# Minibinder design against an LprI-like domain protein

The target is the lysozyme inhibitor LprI-like N-terminal domain-containing protein from Synechococcales.

Target sequence: MLICRDAELTALDGELRAAFRRLQNDASFTEAQREALVEDQRRWVESMDQCWRAQERMRDCVKRSQRRRLQHLQTWEAVSPVKP

Starting binder: SDELDEFVEYLVDEVLEEGEYITEEEIPEVEKYFYFYRYWKGIGDPELSAEYLRKLLKVIRRVLRRRRRR

Predicted structure:
Amino acid sequence: MLICRDAELTALDGELRAAFRRLQNDASFTEAQREALVEDQRRWVESMDQCWRAQERMRDCVKRSQRRRLQHLQTWEAVSPVKP
Amino acid sequence: SDELDEFVEYLVDEVLEEGEYITEEEIPEVEKYFYFYRYWKGIGDPELSAEYLRKLLKVIRRVLRRRRRR
């Protein structure tokens, strides 16, 4: 079965996309803050590359990464602090 | 589009079910590229989505060529 059809992974992926889109579309963000958000998301995606080389369970690695990322995005406040 | 997603998923399913022609190294590649293709498409980043789609189709094409020769 495809790893991306795992029910929990699919649910987490949906939550991640929603959380990211909410931030990406937040009108209170400056352009620089939006660029920083996108860049951080790219770094997170790149960090997941190790999961696809994992010897154990790629699913478990991806899910752990997704849960951590979701928490990070959810605490990435709607009126994010302006980075100096 | 939704139609493109369905077609790509069909191809992914086909190559992953062809265990005789896909290598153990190619299985995680297909899963990774398909995941990131859909991920960046869902985020609304068409450039990154297209990059992963190209990578995915390259692997799929390689597997299907192998099957056709066998």
């Amino acid at each position: 079965m495809l790893i991306c059809r795992d029910a929990e992974l699919t649910a987490l992926d949906g939550e991640l996309r929603a959380a990211f889109r909410r931030l990406q579309n937040d009108a209170s963000f400056t352009e620089a803050q939006r660029e920083a958000l996108v860049e951080d998301q790219r770094r997170w995606v790149e960090s997941m590359d190790q999961c696809w080389r994992a010897q154990e369970r790629m699913r478990d690695c991806v899910k752990r990464s997704q849960r951590r990322r979701l928490q990070h995005l959810q605490t990435w406040e709607a009126v994010s602090p302006v980075k100096p | 589009s939704d139609e493109l997603d369905e077609f790509v998923e069909y191809l992914v399913d086909e190559v992953l079910e062809e265990g005789e022609y896909i290598t153990e190294e190619e299985i995680p590649e297909v899963e990774k590229y398909f995941y990131f293709y859909r991920y960046w498409k869902g985020i609304g980043d068409p450039e990154l989505s297209a990059e992963y789609l190209r990578k995915l189709l390259k692997v799929i094409r390689r597997v299907l060529r192998r099957r056709r020769r066998r």

All structures and binding outcomes here come from prediction rather than measurement.

(1) With binder mutations E31V and I43W, the predicted complex appears less stable than that of the starting design, which is the current lead. Both add hydrophobic character to helix 2, but neither design docks in a reliable position, so no contact explains the loss.

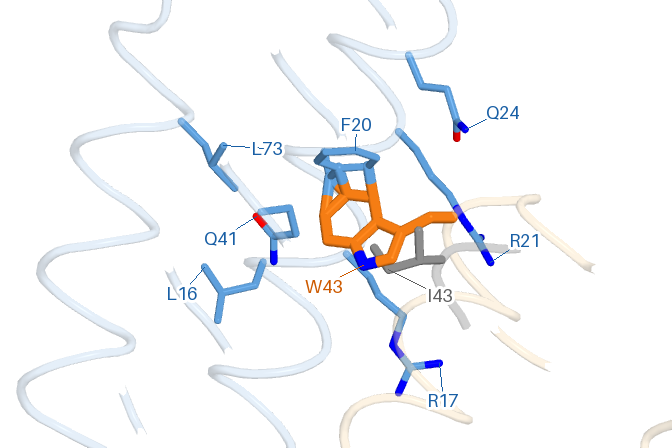
Binder I43W with target F20, Q24 and Q41, with the old side chain gray, the new one orange and target residues blue. Dashes in these pictures mark polar contacts in a single prediction; the text follows the consensus of the predictions, so the two can differ.

(2) Provided Y39T and W40Q are present, the binder's hold on the target is predicted to loosen. Neighboring aromatics in helix 2 become smaller and polar, which may cost packing surface, though the binding geometry remains uncertain.

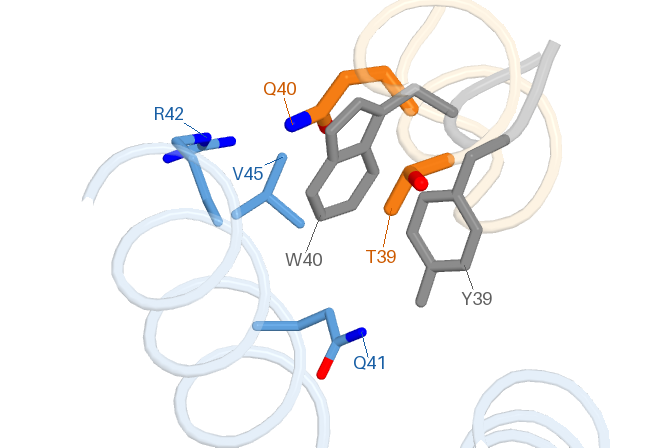
Binder Y39T and W40Q with target Q41, R42 and V45, the old binder overlaid on the new pose.

(3) The modelled interaction between the target and the F36M/W40S variant is essentially unaffected. This variant does settle into a definite position, with helix 2 placing M36 against target V45, while binder S40 finds no lasting partner. Neither mutation is kept.

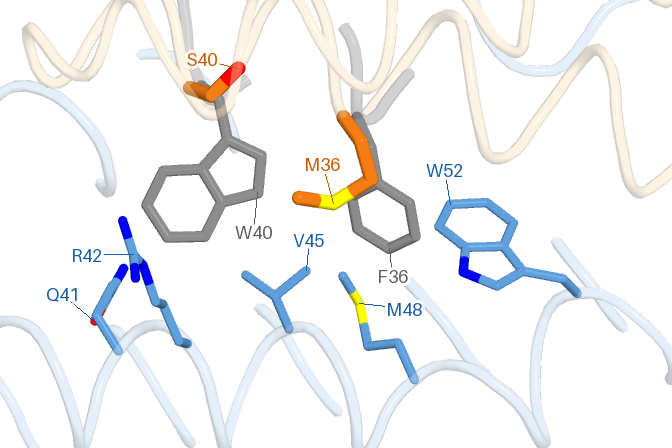
Binder F36M and W40S with target R42, V45 and M48.

(4) Consider K32Y and I43Q, which together tend to worsen predicted binding. Helix 2 loses a positive charge at one site and a branched hydrophobic side chain at the other. Without a dependable docking, neither can be blamed.

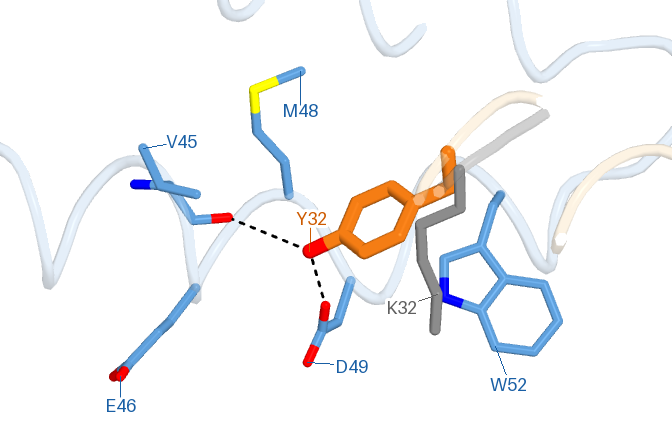
Binder K32Y with target M48, D49 and W52.

(5) Carrying E9Q and V12I in binder helix 1, the computed complex appears about as stable as the current lead's. Binder I12 rests against target L2, while binder Q9 only grazes target L2, C4 and R5. These contacts bring no clear advantage, and the pair is dropped.

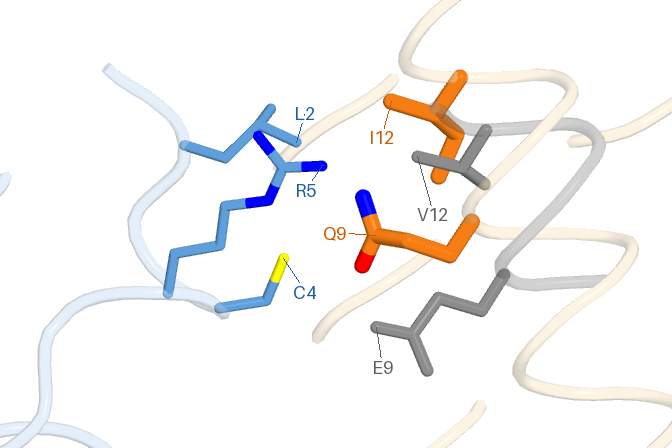
Binder E9Q and V12I with target L2, C4 and R5.

(6) With E9R and R38E present, the binder's grip is expected to stay much the same. The mutations reverse a charge on each of helices 1 and 2. Binder E38 could in principle form a salt bridge with target R17 but merely brushes it, as binder R9 does target C4.

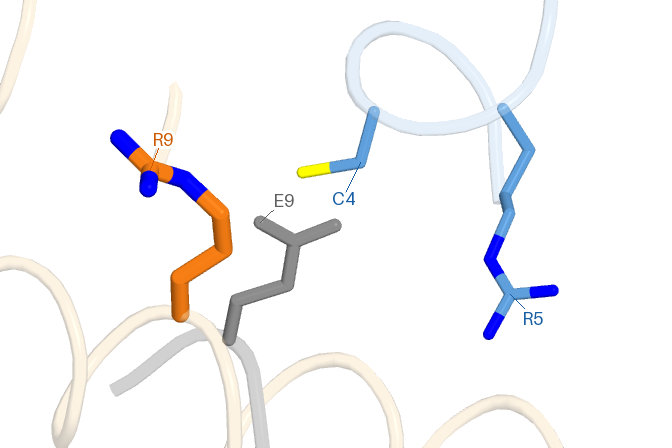
Binder E9R with target C4 and R5.

(7) The predicted interaction between the target and the P28Q/K32Y variant suffers. Helix 2 gives up a rigid proline and again trades lysine for tyrosine. K32Y is common to this loss and that of variant 4, but neither isolates it or yields trustworthy contacts.

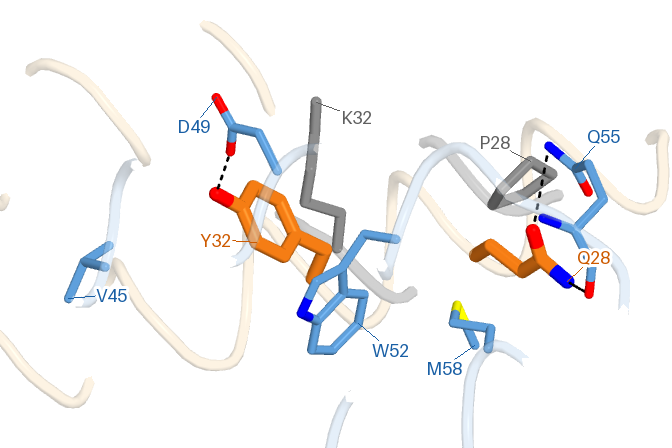
Binder P28Q and K32Y with target D49, W52 and M58.

(8) Consider E9Q and D13Y, which tend to leave computed binding alone. Removing these acidic side chains from helix 1 leaves the binder's placement as uncertain as before.

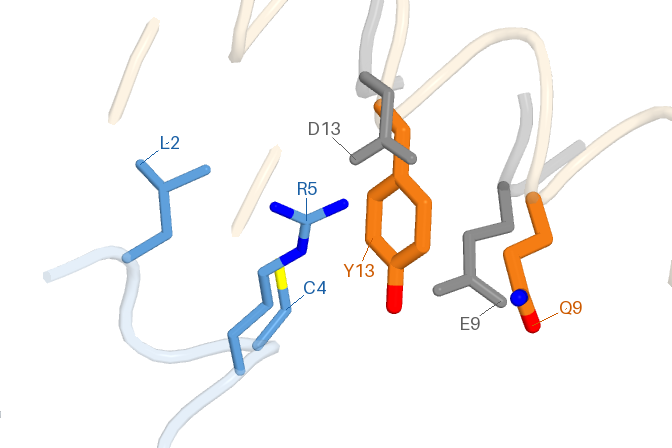
Binder E9Q and D13Y with target L2, C4 and R5.

(9) Carrying Y35S and D45Q, the modelled complex appears less stable than that of the current lead, still the starting design. The binder loses a ring from helix 2 and a negative charge from the following loop. No reliable contacts show which matters.

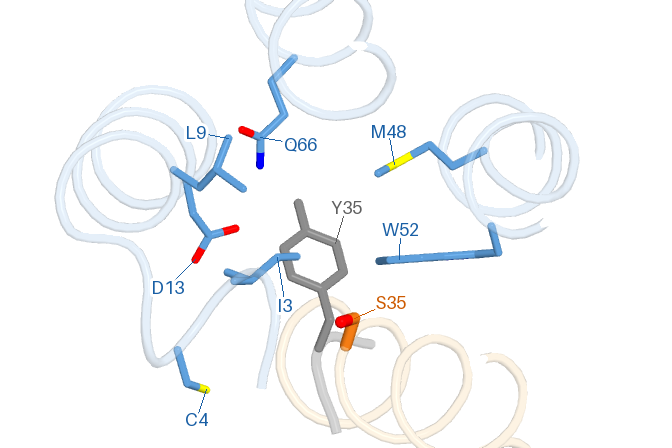
Binder Y35S with target L9, M48 and W52.

(10) Provided Y35F and F36Y are present, the predicted hold is about unchanged. The pair effectively moves a hydroxyl one residue along helix 2, and the binder takes a defined position. Its F35 lies against target M48 and W52. Its Y36 meets target V45 and W52, and hydrogen-bonds to target D49, W52 and the V45 backbone. These contacts look complementary but give no clear gain, so the pair is not kept.

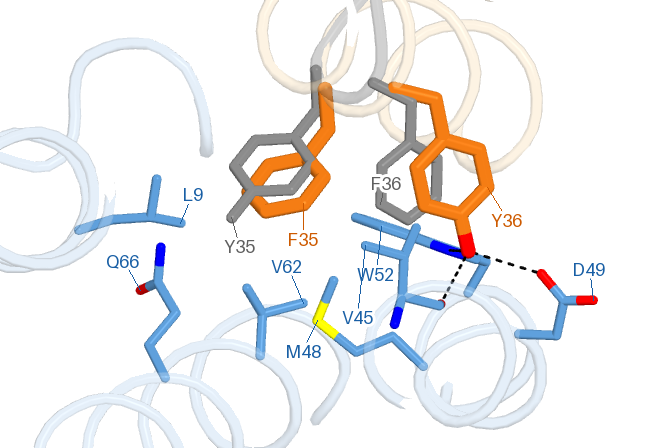
Binder Y35F and F36Y with target V45, M48, D49 and W52.

(11) The interaction between the target and the K32R/R38Y variant is predicted to suffer. In helix 2, the first mutation preserves a positive charge and the second replaces one with a bulky ring. The docking is too uncertain to supply a reason.

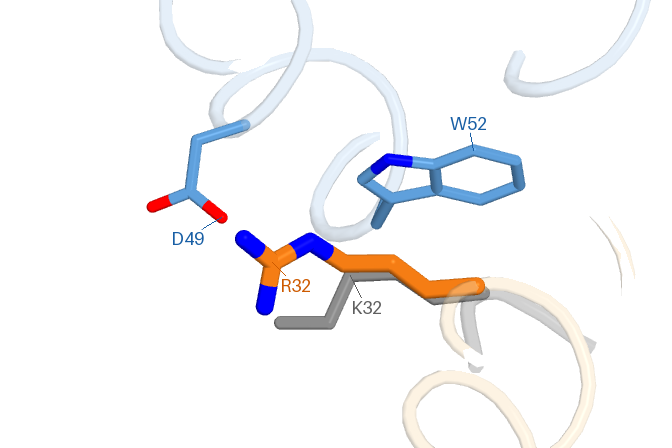
Binder K32R with target D49 and W52.

(12) Consider G42L and I43D, which make little difference to predicted binding. The end of helix 2 gains an acid and has its hydrophobic side chain moved back one place, with no settled binding mode emerging.

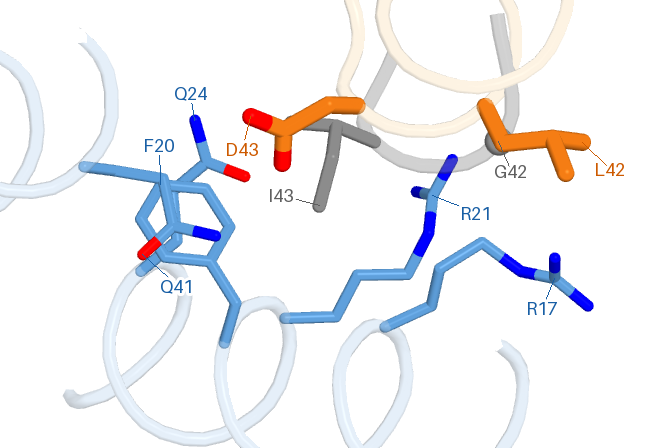
Binder G42L and I43D with target R17, F20 and R21.

(13) Carrying E31I and F36Y in binder helix 2, the computed complex appears roughly as stable as the current lead's. Unlike variant 10, it has no well-defined arrangement, suggesting that binder Y36 does not guarantee one.

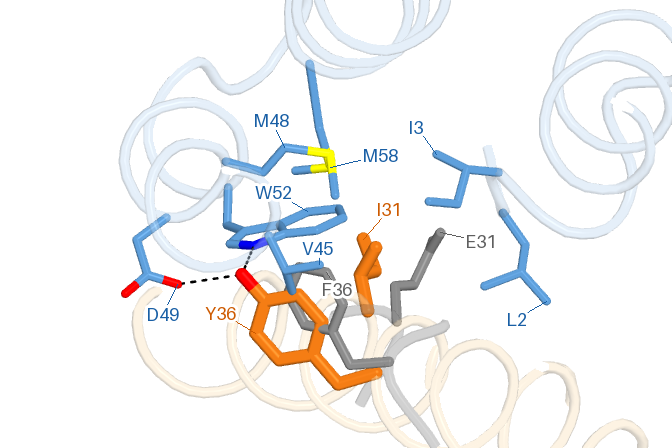
Binder E31I and F36Y with target I3, V45 and W52.

(14) With K32N and W40Q present, the binder's hold is expected to weaken. Amides replace a long lysine and a broad tryptophan on helix 2. Lost packing is possible, but the contacts are unresolved, and variant 3 loses the same tryptophan without a net penalty.

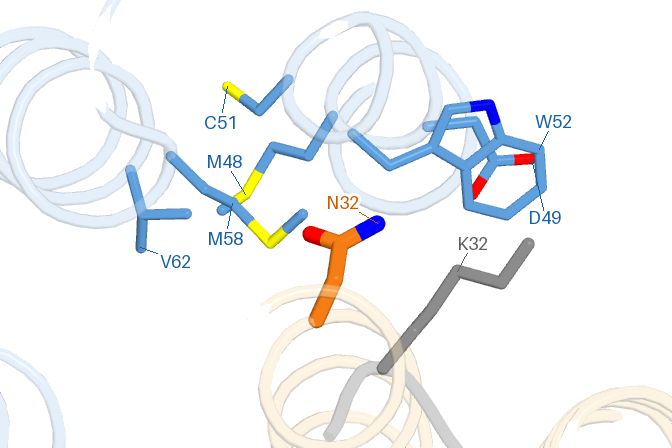
Binder K32N with target D49, W52 and M58.

(15) The modelled interaction between the target and the Y39W/D45L variant suffers. Helix 2 gains a larger ring and the loop trades an acid for a hydrophobic residue. With no dependable placement, the cause stays open.

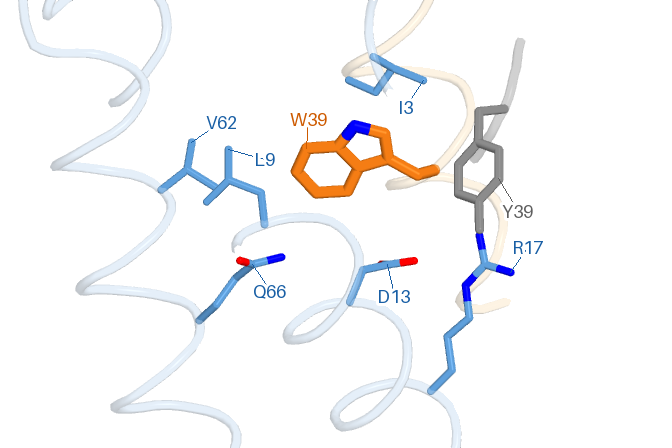
Binder Y39W with target L9, D13 and R17, the old binder overlaid on the new pose.

(16) Consider Y35F and R38Q, which together improve predicted binding greatly. Where the starting design has no settled position, helix 2 now seats F35 against target W44, M48 and W52, and Q38 against target R17. Phenylalanine plausibly suits that hydrophobic patch because it has no hydroxyl to bury, while glutamine may relieve repulsion between arginines. Neither earns sole credit: Y35F brings no gain in variant 10, nor does removing binder R38 in variants 6 and 11. This variant becomes the current lead.

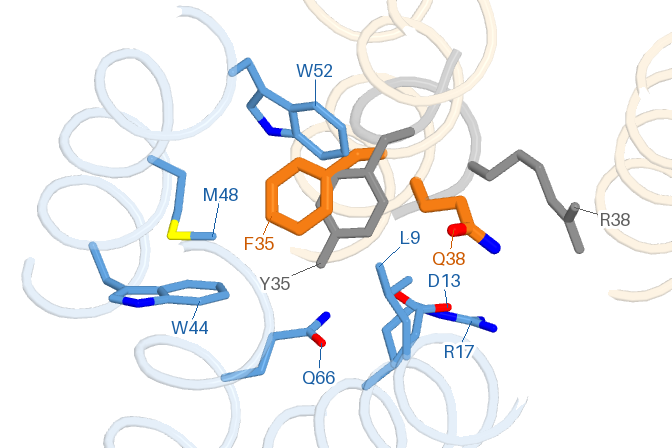
Binder Y35F and R38Q with target R17, W44, M48 and W52.

(17) Carrying Y39M and G42D as well, the predicted complex appears more stable than the current lead's. On helix 2, binder Y39 hydrogen-bonds to target D13 and lies against target D13, L16, R17, W44 and V45; methionine keeps only the L16 and V45 contacts. Binder G42 just skims target F20 and Q24, whereas aspartate presses against F20 and forms salt bridges with target R17 and R21. Elsewhere, binder D5 gains a salt bridge to target R17, and binder E9 gains packing against target R5. The charge pairing may outweigh the lost tyrosine contacts, though the mutations are not tested separately. Both are carried forward.

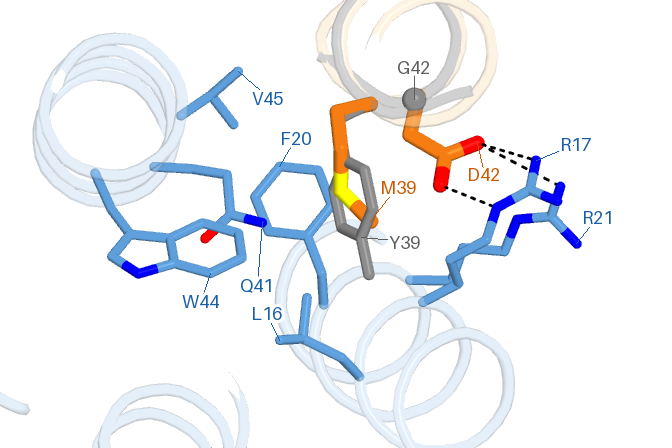
Binder Y39M and G42D with target L16, R17, F20, R21 and V45.

(18) Provided P28R and M39H are present, the binder's hold is predicted to loosen sharply. Early in helix 2, arginine keeps the proline's contact with target M58 and adds target Q55. Histidine exchanges the methionine's packing against target L16 and V45 for a hydrogen bond to target Q41. The binder shifts: its L16 and E31 reach target L2, and its F35 meets target D13. Meanwhile, binder D5 loses its salt bridge to target R17, and binder E9 loses both its salt bridge and its packing with target R5. A polar ring may fit the hydrophobic site poorly, but replacing the proline could also drive the shift. Neither mutation is kept.

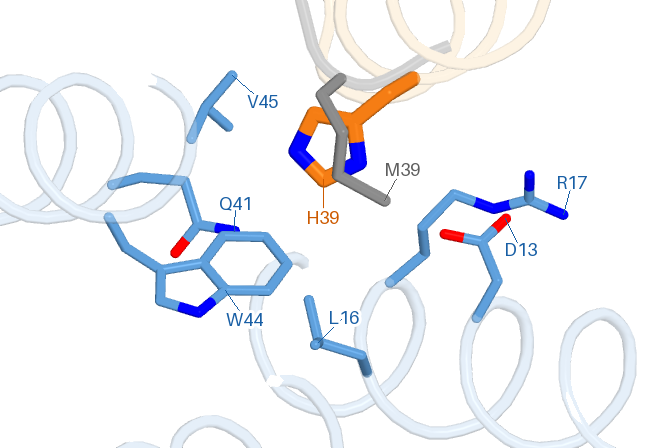
Binder M39H with target L16, Q41 and V45.

The best design is variant 17, which combines Y35F, R38Q, Y39M and G42D. It has a confidently modelled interface and is predicted to bind far better than the start.

Final binder: SDELDEFVEYLVDEVLEEGEYITEEEIPEVEKYFFFYQMWKDIGDPELSAEYLRKLLKVIRRVLRRRRRR

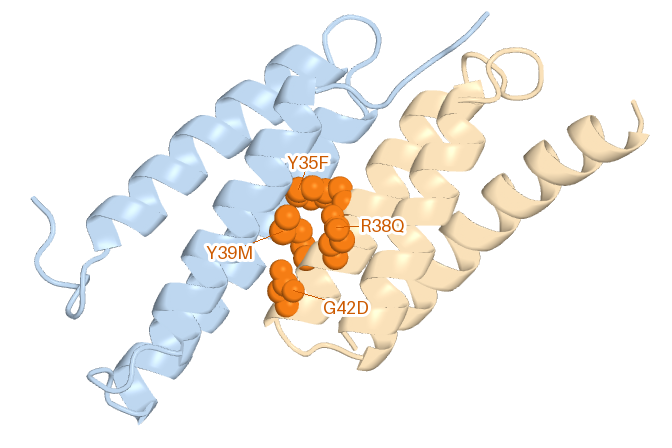
The final complex, with the target pale blue, the binder pale orange and side chains that differ from the start as orange spheres.

The predictions favor a hydrophobic face on binder helix 2. Its aromatic F35 and F36 together cover target W44, V45, M48 and W52, and its flexible M39 reaches target L16 and V45. The bulky binder residues W40 and I43 lie across target R42 and V45, while binder I27, P28 and K32 rest on target I3, M58 and W52, respectively.

Around that core, the predictions favor acids facing the target's arginines. Binder D5 and D42 pair with target R17, beside the binder's neutral Q38, and D42 also reaches target R21. Binder E9 and D13 pair with target R5, binder E31 with target R59, and binder D45 with target R42.

The predictions argue against replacing binder P28, K32 or D45. They also disfavor serine at binder position 35, threonine, tryptophan or histidine at 39, glutamine at 40, and tryptophan or glutamine at 43. Each caution rests on paired mutations, mostly without a reliable docking, so none is established for a single residue.